# Mutations in a minibinder for a TfoX N-terminal domain-containing protein

The target is a bacterial TfoX N-terminal domain-containing protein.

Target sequence: MPWKKASPSLIELLEKTVVKYPCDRRFMFGSPTFFINNNMFAGVHQDTVILRLSEADRQRIYARYPDVKPFTPMAGRPMKEYAALPENIVKNAAVFGEWLGRSFDFTRSLPPKKSGRKK

Starting binder sequence: NELVDKMFQLADYLGYQLLEEIYSMDEEEEDEPETEEDAIMIELAKMVKELHRILVAYDDKHN

The two are predicted to dock like this:
């Protein structure tokens, strides 16, 4: 599968939706990612928005939306804590807003990480 | 190029695994590593960041 940079339209949609959450924006390879307590909860990878979700919410989103898959930045090596939401899901503001909120709430509950130098 | 695409996948994957280390290099305020292991992880993150940069430069010239 050819590599491609993060979708500008998905970046815009994520940034627009995330503004209501108290979080920190950082950049990974020029693509925005969003953190609460130094834990990443959302970002853009190529043509998907990735969301960190609880195990229960991952089961729910995969059952509800067949096009949502575990985030797999490298073939055969999924980052199982994250779901990858394609553009058609992200463009549905009500659906995307709900799942971004779930992602923020779950990630906020995790132990804070040390900025920049974690063991 | 299939090799370049695989190298991109690897760089992206490793970037997410070394996320905190990569962010520490982008922040202007970073502490000294507390352990030899921390220092090694920072050096690995530098290599991943450079790999990604080289791959992007290659892609820009050939696409």
């Amino acid at each position: 599968m050819p590599w491609k940079k993060a979708s500008p339209s998905l970046i815009e949609l994520l940034e627009k939706t995330v503004v209501k959450y108290p979080c920190d924006r950082r950049f990974m390879f020029g693509s925005p990612t969003f953190f609460i307590n130094n834990n990443m909860f959302a970002g853009v990878h190529q043509d998907t928005v990735i969301l960190r979700l609880s195990e229960a919410d991952r089961q729910r989103i995969y059952a509800r939306y067949p096009d949502v898959k575990p985030f797999t930045p490298m073939a055969g090596r999924p980052m199982k804590e994250y779901a990858a939401l394609p553009e058609n899901i992200v463009k549905n503001a009500a659906v995307f807003g709900e799942w971004l909120g779930r992602s923020f709430d779950f990630t906020r509950s995790l132990p804070p990480k040390k900025s920049g130098r974690k063991k | 190029n299939e090799l370049v695409d695989k190298m991109f996948q690897l760089a992206d994957y490793l970037g997410y695994q070394l996320l905190e280390e990569i962010y520490s290099m982008d922040e202007e305020e970073e502490d000294e590593p507390e352990t030899e292991e921390d220092a090694i992880m920072i050096e690995l993150a530098k290599m991943v960041k450079e790999l990604h940069r080289i791959l992007v430069a290659y892609d820009d010239k050939h696409n």

Every structure and every effect on binding described here comes from computational prediction, not from measurement.

Mutant 1. Problem: What follows from changing H to M at position 52, in helix 2 of the starting binder? Solution: The mutation is predicted to be deleterious. Binder H52 rests against target F29, and its ring may suit that aromatic neighbor better than a flexible methionine does. The mutant cannot be placed reliably on the target, so its contacts are unknown. The starting design remains the running best.

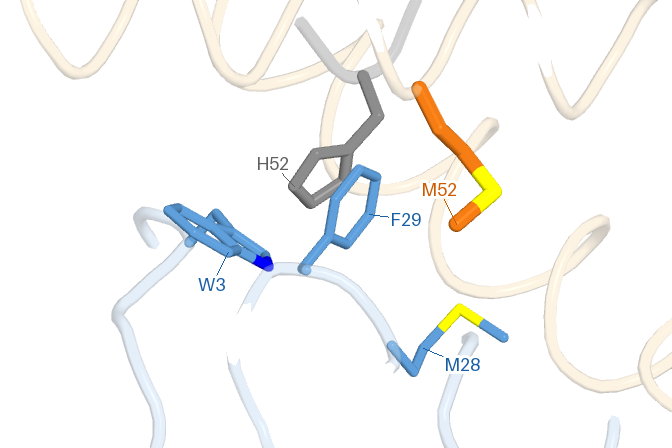
H to M at binder position 52, with the old side chain in gray, the new one in orange, and target W3, M28 and F29 in blue. These views use one predicted model apiece and draw its polar contacts as dashes; only those that persist from model to model count as bonds in the text.

Mutant 2. Problem: How does the binder fare with F to L at position 8 and L to W at position 19 in helix 1, plus V to W at position 48 in helix 2? Solution: The calculation disfavors the combination, which is dropped. Beforehand, binder F8 touches target W3, binder L19 meets target M28, F35 and M40, and binder V48 grazes target F29. The tryptophans may be too bulky, but the mutant yields no trustworthy arrangement and no single mutation can be blamed.

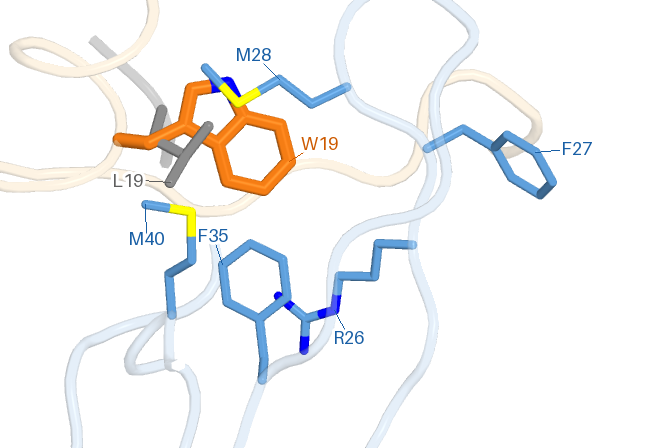
L to W at binder position 19, with target R26, F27, M28, F35 and M40.

Mutant 3. Problem: What is the effect of E to V at position 32, in the binder's loop? Solution: It is predicted to be neutral, and E32 stays. Neither side chain makes a lasting contact with the target, which may explain the tolerance. Elsewhere, binder D59 loses touch with target W3.

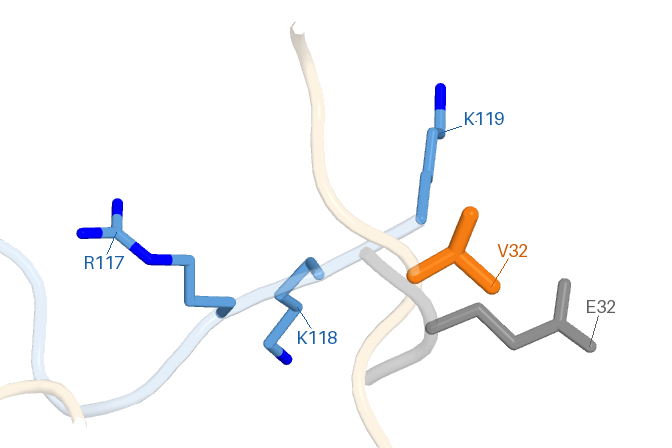
E to V at binder position 32, with target R117, K118 and K119.

Mutant 4. Problem: Helix 1 receives L to I at position 10. What happens? Solution: The modelled interface is about as good as before, so L10 is retained. Both isomers lie against target M74, suggesting that this hydrophobic contact accepts either branching pattern.

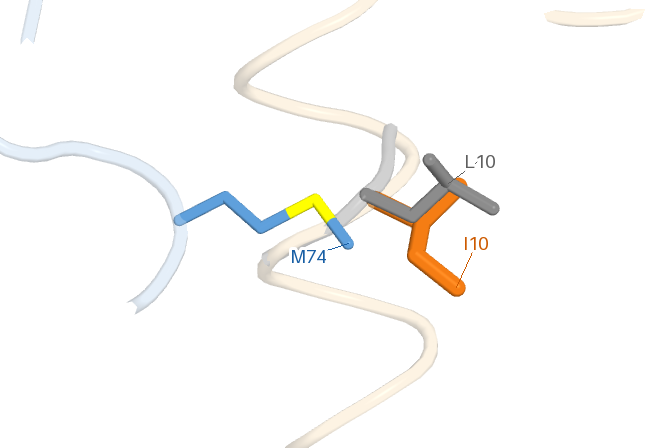
L to I at binder position 10, with target M74.

Mutant 5. Problem: What does D to Y at position 12, in helix 1, do? Solution: The modelled interface improves, and this mutant becomes the running best. Binder D12 hydrogen-bonds to target W3 and touches target H45. Tyrosine keeps both interactions and also packs against target W3, M28 and F29, a largely nonpolar patch that probably suits a ring better than a carboxylate. The binder shifts too: its Y16 gains a hydrogen bond to target H45, its E20 a salt bridge to target R52, and its M25 a contact with target M28, while its L19, I22 and Y23 give up some packing.

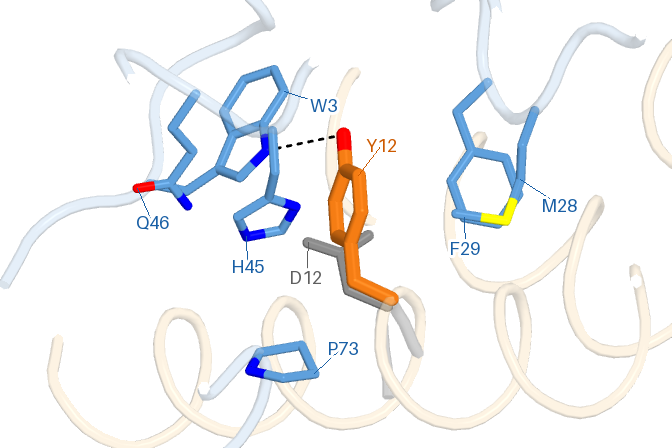
D to Y at binder position 12, with target W3, M28, F29 and H45.

Mutant 6. Problem: How does E to D at position 20, in helix 1, affect the complex? Solution: The predicted effect is positive, and D20 is carried forward. Binder E20 forms salt bridges with target R52 and K113 and a hydrogen bond with target Y82. The shorter aspartate keeps only the K113 bridge, adding a hydrogen bond from its own backbone to that lysine. The benefit may come from the binder's loop, where I22 now meets target N38, Y23 hydrogen-bonds to target R117, and M25 pairs backbones with target F29.

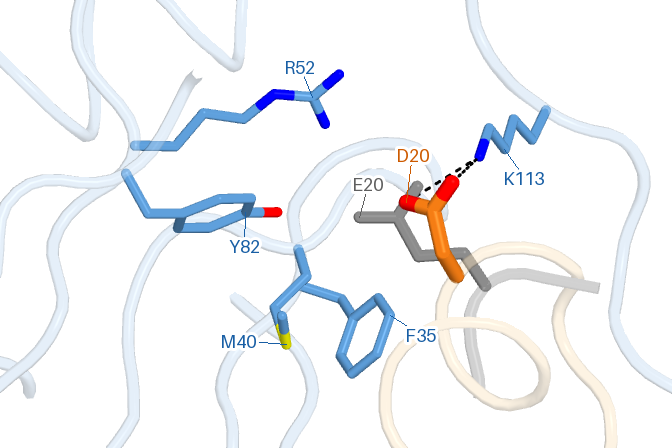
E to D at binder position 20, with target R52, Y82 and K113.

Mutant 7. Problem: What is expected from D to F at position 5, early in helix 1? Solution: The mutation is predicted to destabilize the complex strongly and is discarded. Both residues touch target M1 and P2, but phenylalanine cannot reproduce the aspartate's hydrogen bond to the backbone of target W3. Hydrogen bonds from binder Q9 to target A75 and binder Y23 to target R117 also vanish, so the cost may extend beyond position 5.

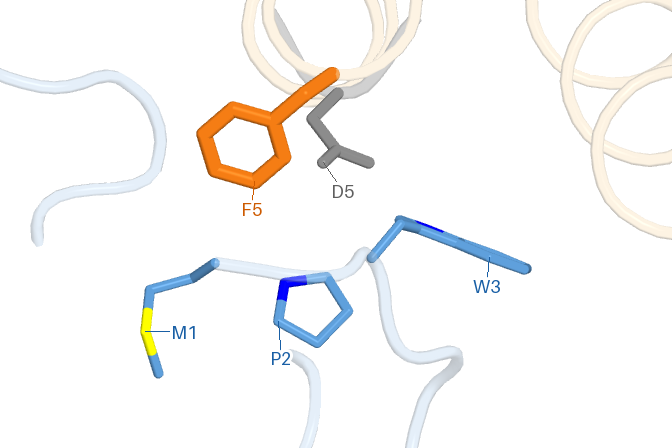
D to F at binder position 5, with target M1, P2 and W3.

Mutant 8. Problem: Consider Q to R at position 17 in helix 1, I to N at position 22 in the loop, and D to H at position 59 in helix 2. What is their joint effect? Solution: The calculation favors the set, and all three enter the running best. Binder Q17 only brushes target M79, whereas arginine lies against it and forms a salt bridge with target E81. Binder position 22 trades packing with target F35, N38 and G116 for hydrogen bonds to target R26 and the N38 backbone. Binder position 59 touches target W3 either way. The new polar contacts plausibly help, but the contributions cannot be separated.

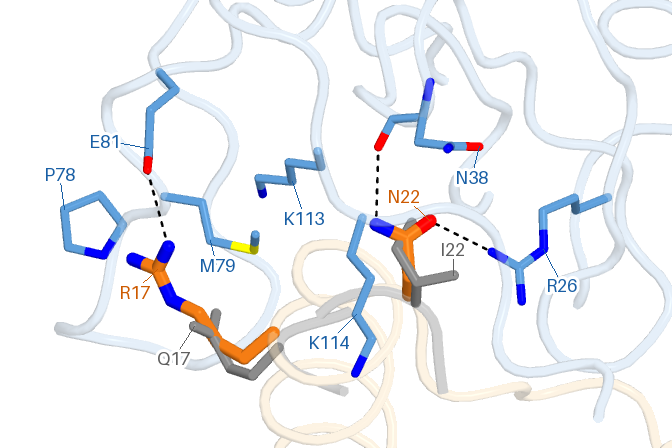
I to N at binder position 22 and Q to R at position 17, with target R26, N38, M79 and E81.

Mutant 9. Problem: What comes of A to V at position 11, in helix 1? Solution: The predicted effect is negligible, and A11 stays. Valine reaches target F29, which alanine scarcely touches, but this extra packing apparently adds little.

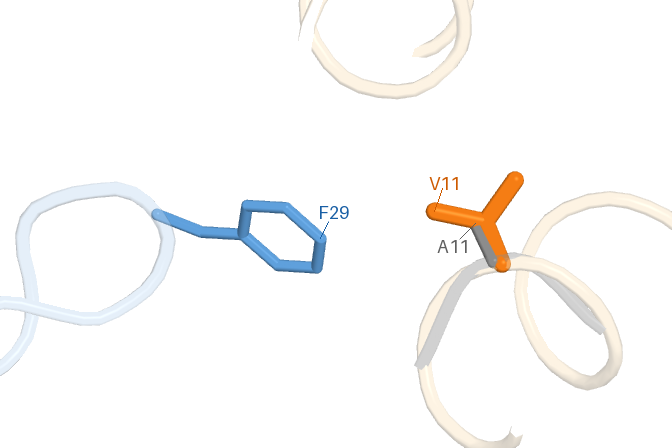
A to V at binder position 11, with target F29.

Mutant 10. Problem: How does the binder respond to Y to V at position 16 in helix 1, Y to Q at position 23 in the loop, and H to E at position 52 in helix 2? Solution: The modelled interface deteriorates sharply, and none is kept. Binder Y16 nestles among target M28, M40, H45, I50, F71 and M79, while valine reaches only F71, P73 and M79. Binder position 23 loses its hold on target R117, although binder E52 adds contact with target M28 and a hydrogen bond to the target's F29 backbone. An underfilled pocket around position 16 is a likely cause, but it is not tested alone.

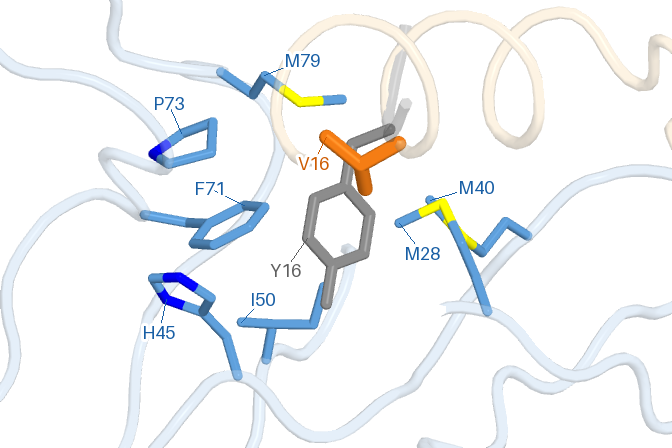
Y to V at binder position 16, with target M28, M40, H45, I50, F71, P73 and M79.

Mutant 11. Problem: The loop receives E to Q at position 34. What is the result? Solution: The calculation shows no real preference, so E34 remains. Glutamate forms salt bridges with target K114 and K119, whereas uncharged glutamine merely skims target K114 and G116. Those bridges to the target's lysine-rich tail seem dispensable.

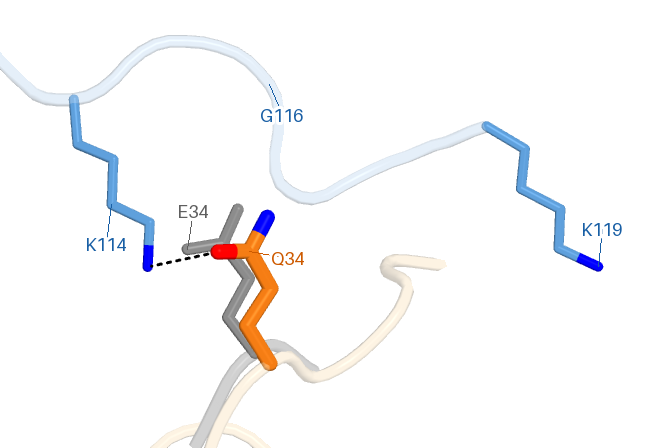
E to Q at binder position 34, with target K114, G116 and K119.

Mutant 12. Problem: What happens with Q to E at position 9, in helix 1? Solution: The mutation is predicted to be neutral and is not adopted. Both residues touch target M74 and hydrogen-bond to the backbone of target A75, so shape may matter more here than charge. A new backbone pairing between binder E32 and target K118 brings no evident advantage.

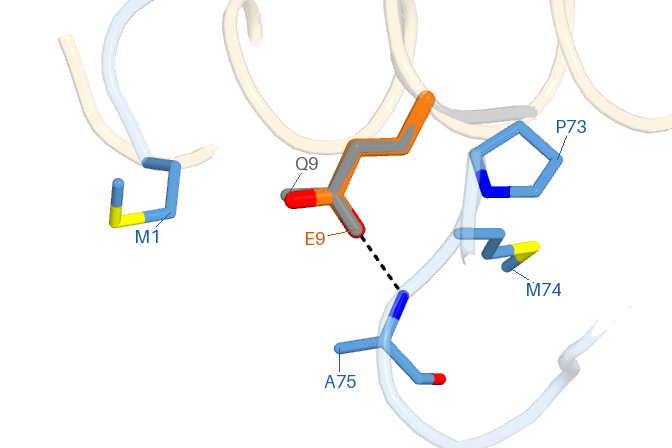
Q to E at binder position 9, with target M1, P73, M74 and A75.

Mutant 13. Problem: What is the combined effect of Y to F at position 12 and E to M at position 21 in helix 1, with H to Q at position 52 in helix 2? Solution: The predicted effect is negative, and the running best stands. Lacking the hydroxyl, binder F12 cannot hydrogen-bond to target W3, and it also leaves target F29 and H45. Binder position 21 loses a salt bridge to target K113 and a backbone hydrogen bond to target R117. Binder Q52 still touches target F29 and adds M28. The lost polar interactions may be responsible, though no mutation is isolated.

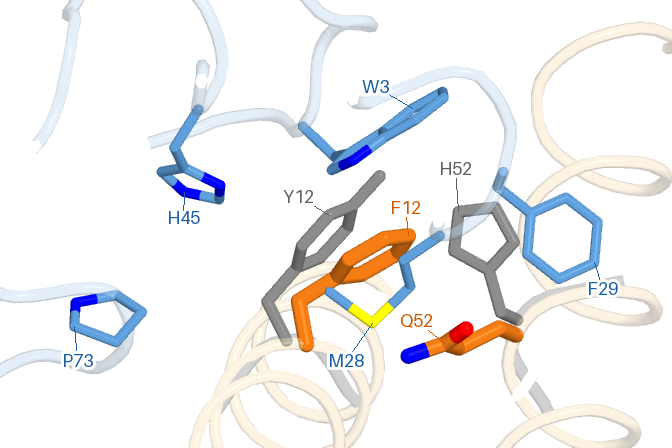
Y to F at binder position 12 and H to Q at position 52, with target W3, M28, F29 and H45.

Mutant 14. Problem: How does M to I at position 25, in the loop, fare? Solution: It is predicted to stabilize the complex and joins the running best. Both residues sit against target M28 and F29, and the backbone hydrogen bond to F29 is actually lost. Nearby, binder N22 exchanges its hydrogen bond to target N38 for packing with target N38 and K113 and a backbone hydrogen bond to target R117. The stiffer, branched isoleucine may shape the loop favorably, but the direct contacts do not explain the gain.

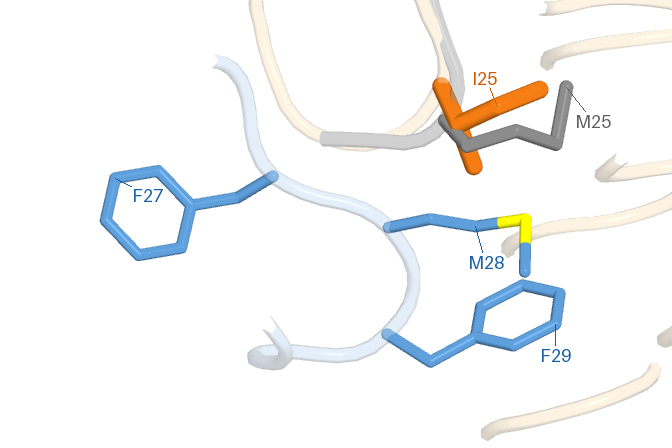
M to I at binder position 25, with target F27, M28 and F29.

Mutant 15. Problem: What follows from F to S at position 8, in helix 1? Solution: The calculation strongly disfavors it, so F8 is retained. Serine still touches target W3 but offers the indole much less nonpolar surface. Binder Y12 loses its hydrogen bond to that tryptophan, and binder D26 its backbone pairing with target F27, suggesting that the phenyl ring supports other contacts as well.

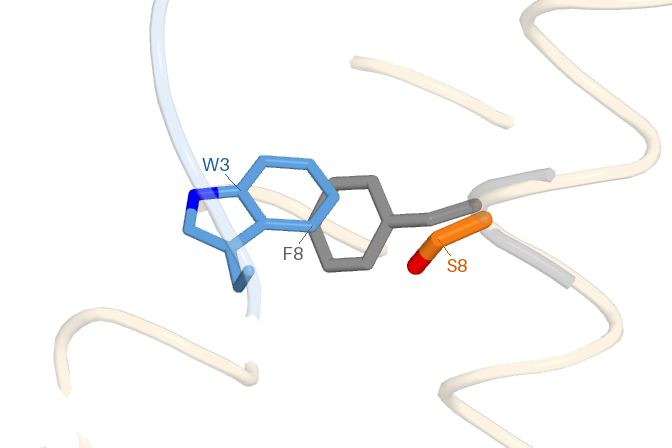
F to S at binder position 8, with target W3.

Mutant 16. Problem: What does D to L at position 26, in the loop, do? Solution: This mutation is predicted to be highly deleterious and is rejected. Binder D26 lies along target F27, M28 and F29, pairs backbones with F27, and hydrogen-bonds to the target backbone at F29 and G30. Leucine makes none of these bonds and instead meets target R26, M28 and F35. A small carboxylate can accept hydrogen bonds from backbone amides, a role that hydrophobic packing apparently cannot replace.

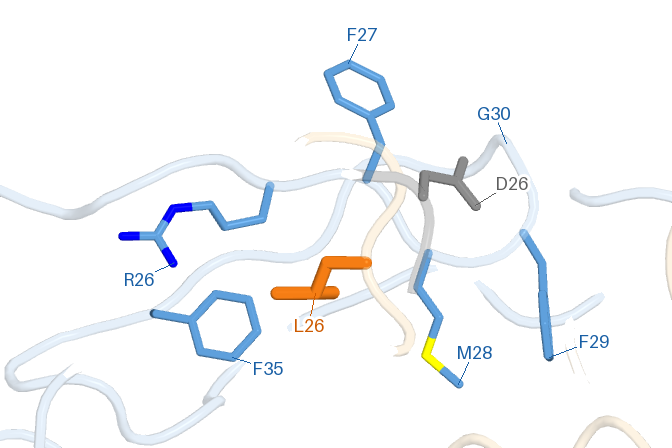
D to L at binder position 26, with target R26, F27, M28, F29, G30 and F35.

Mutant 17. Problem: Helix 1 receives Y to F at position 16. How does the complex respond? Solution: Its predicted stability is essentially unchanged, and Y16 stays. Phenylalanine loses the hydrogen bond to the backbone of target V44 but preserves the packing with target M28, M40, H45, I50, F71 and M79. The ring therefore seems more important than the hydroxyl, which is consistent with the valine in mutant 10.

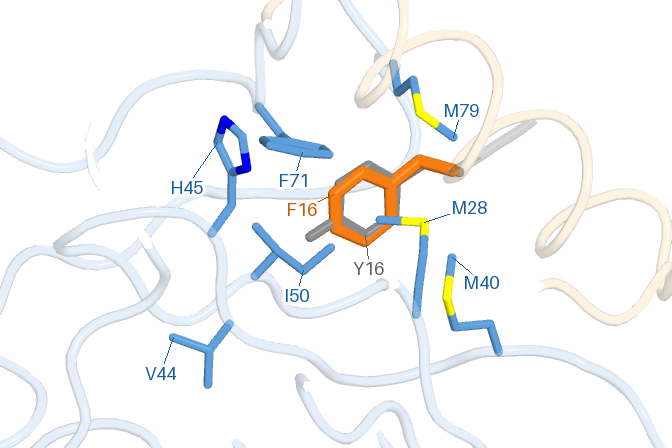
Y to F at binder position 16, with target M28, M40, V44, H45, I50, F71 and M79.

Mutant 18. Problem: What is the effect of I to M at position 42, in helix 2? Solution: The modelled interface neither improves nor deteriorates appreciably, so I42 remains. Either hydrophobic side chain can lie against target R117, and binder Y23 loses its contact with that arginine at no apparent cost.

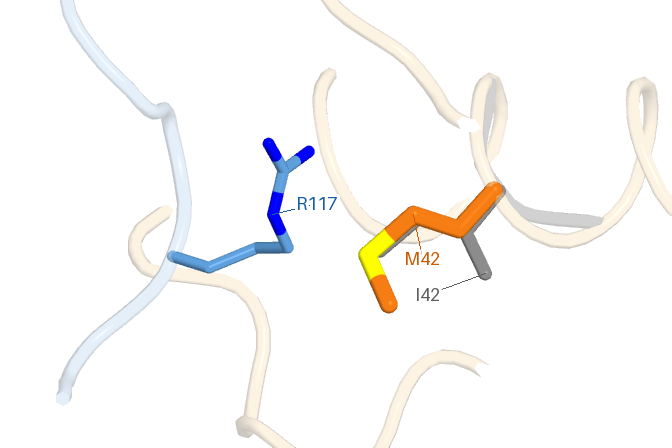
I to M at binder position 42, with target R117.

The overall best is mutant 14, whose interface is modelled with confidence and is greatly improved over the start. It carries D to Y at position 12, Q to R at position 17, E to D at position 20, I to N at position 22, M to I at position 25 and D to H at position 59.

Final binder sequence: NELVDKMFQLAYYLGYRLLDENYSIDEEEEDEPETEEDAIMIELAKMVKELHRILVAYHDKHN

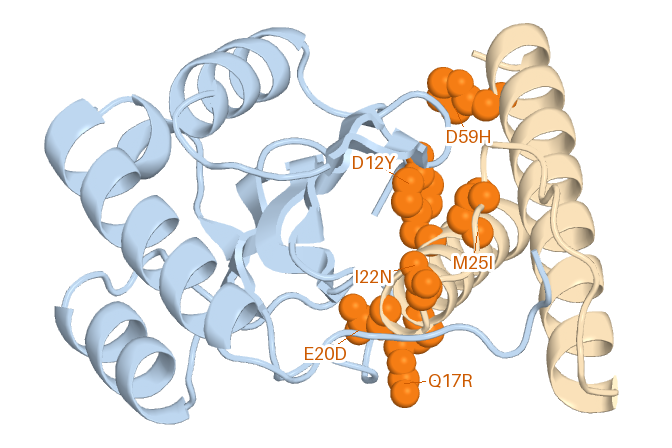
The whole final complex, with the target in pale blue, the binder in pale orange, and side chains that differ from the start as orange spheres.

Against this target, the predictions favor an aromatic face on binder helix 1: phenylalanine at position 8 against target W3, tyrosine at 12 to hydrogen-bond to that tryptophan and cover target M28 and F29, and tyrosine or phenylalanine at 16 in the pocket lined by target M40, I50, F71 and M79. Binder L19 extends this nonpolar surface, and aspartate is preferred to glutamate at position 20, near target R52, Y82 and K113.

In the binder's loop, they favor isoleucine over methionine at 25 and an aspartate at 26 that hydrogen-bonds to the target backbone. Binder R17, N22 and H59 are supported only as a group, while positions 9, 10, 11, 32, 34 and 42 tolerate the substitutions tried. The calculations argue against a small polar residue at 8, hydrophobic replacements for the aspartates at 5 and 26, and methionine in place of histidine at 52. Less certainly, because the evidence comes from combined mutations, they also discourage shrinking position 16, removing the hydroxyl at 12, and placing tryptophans at 19 and 48.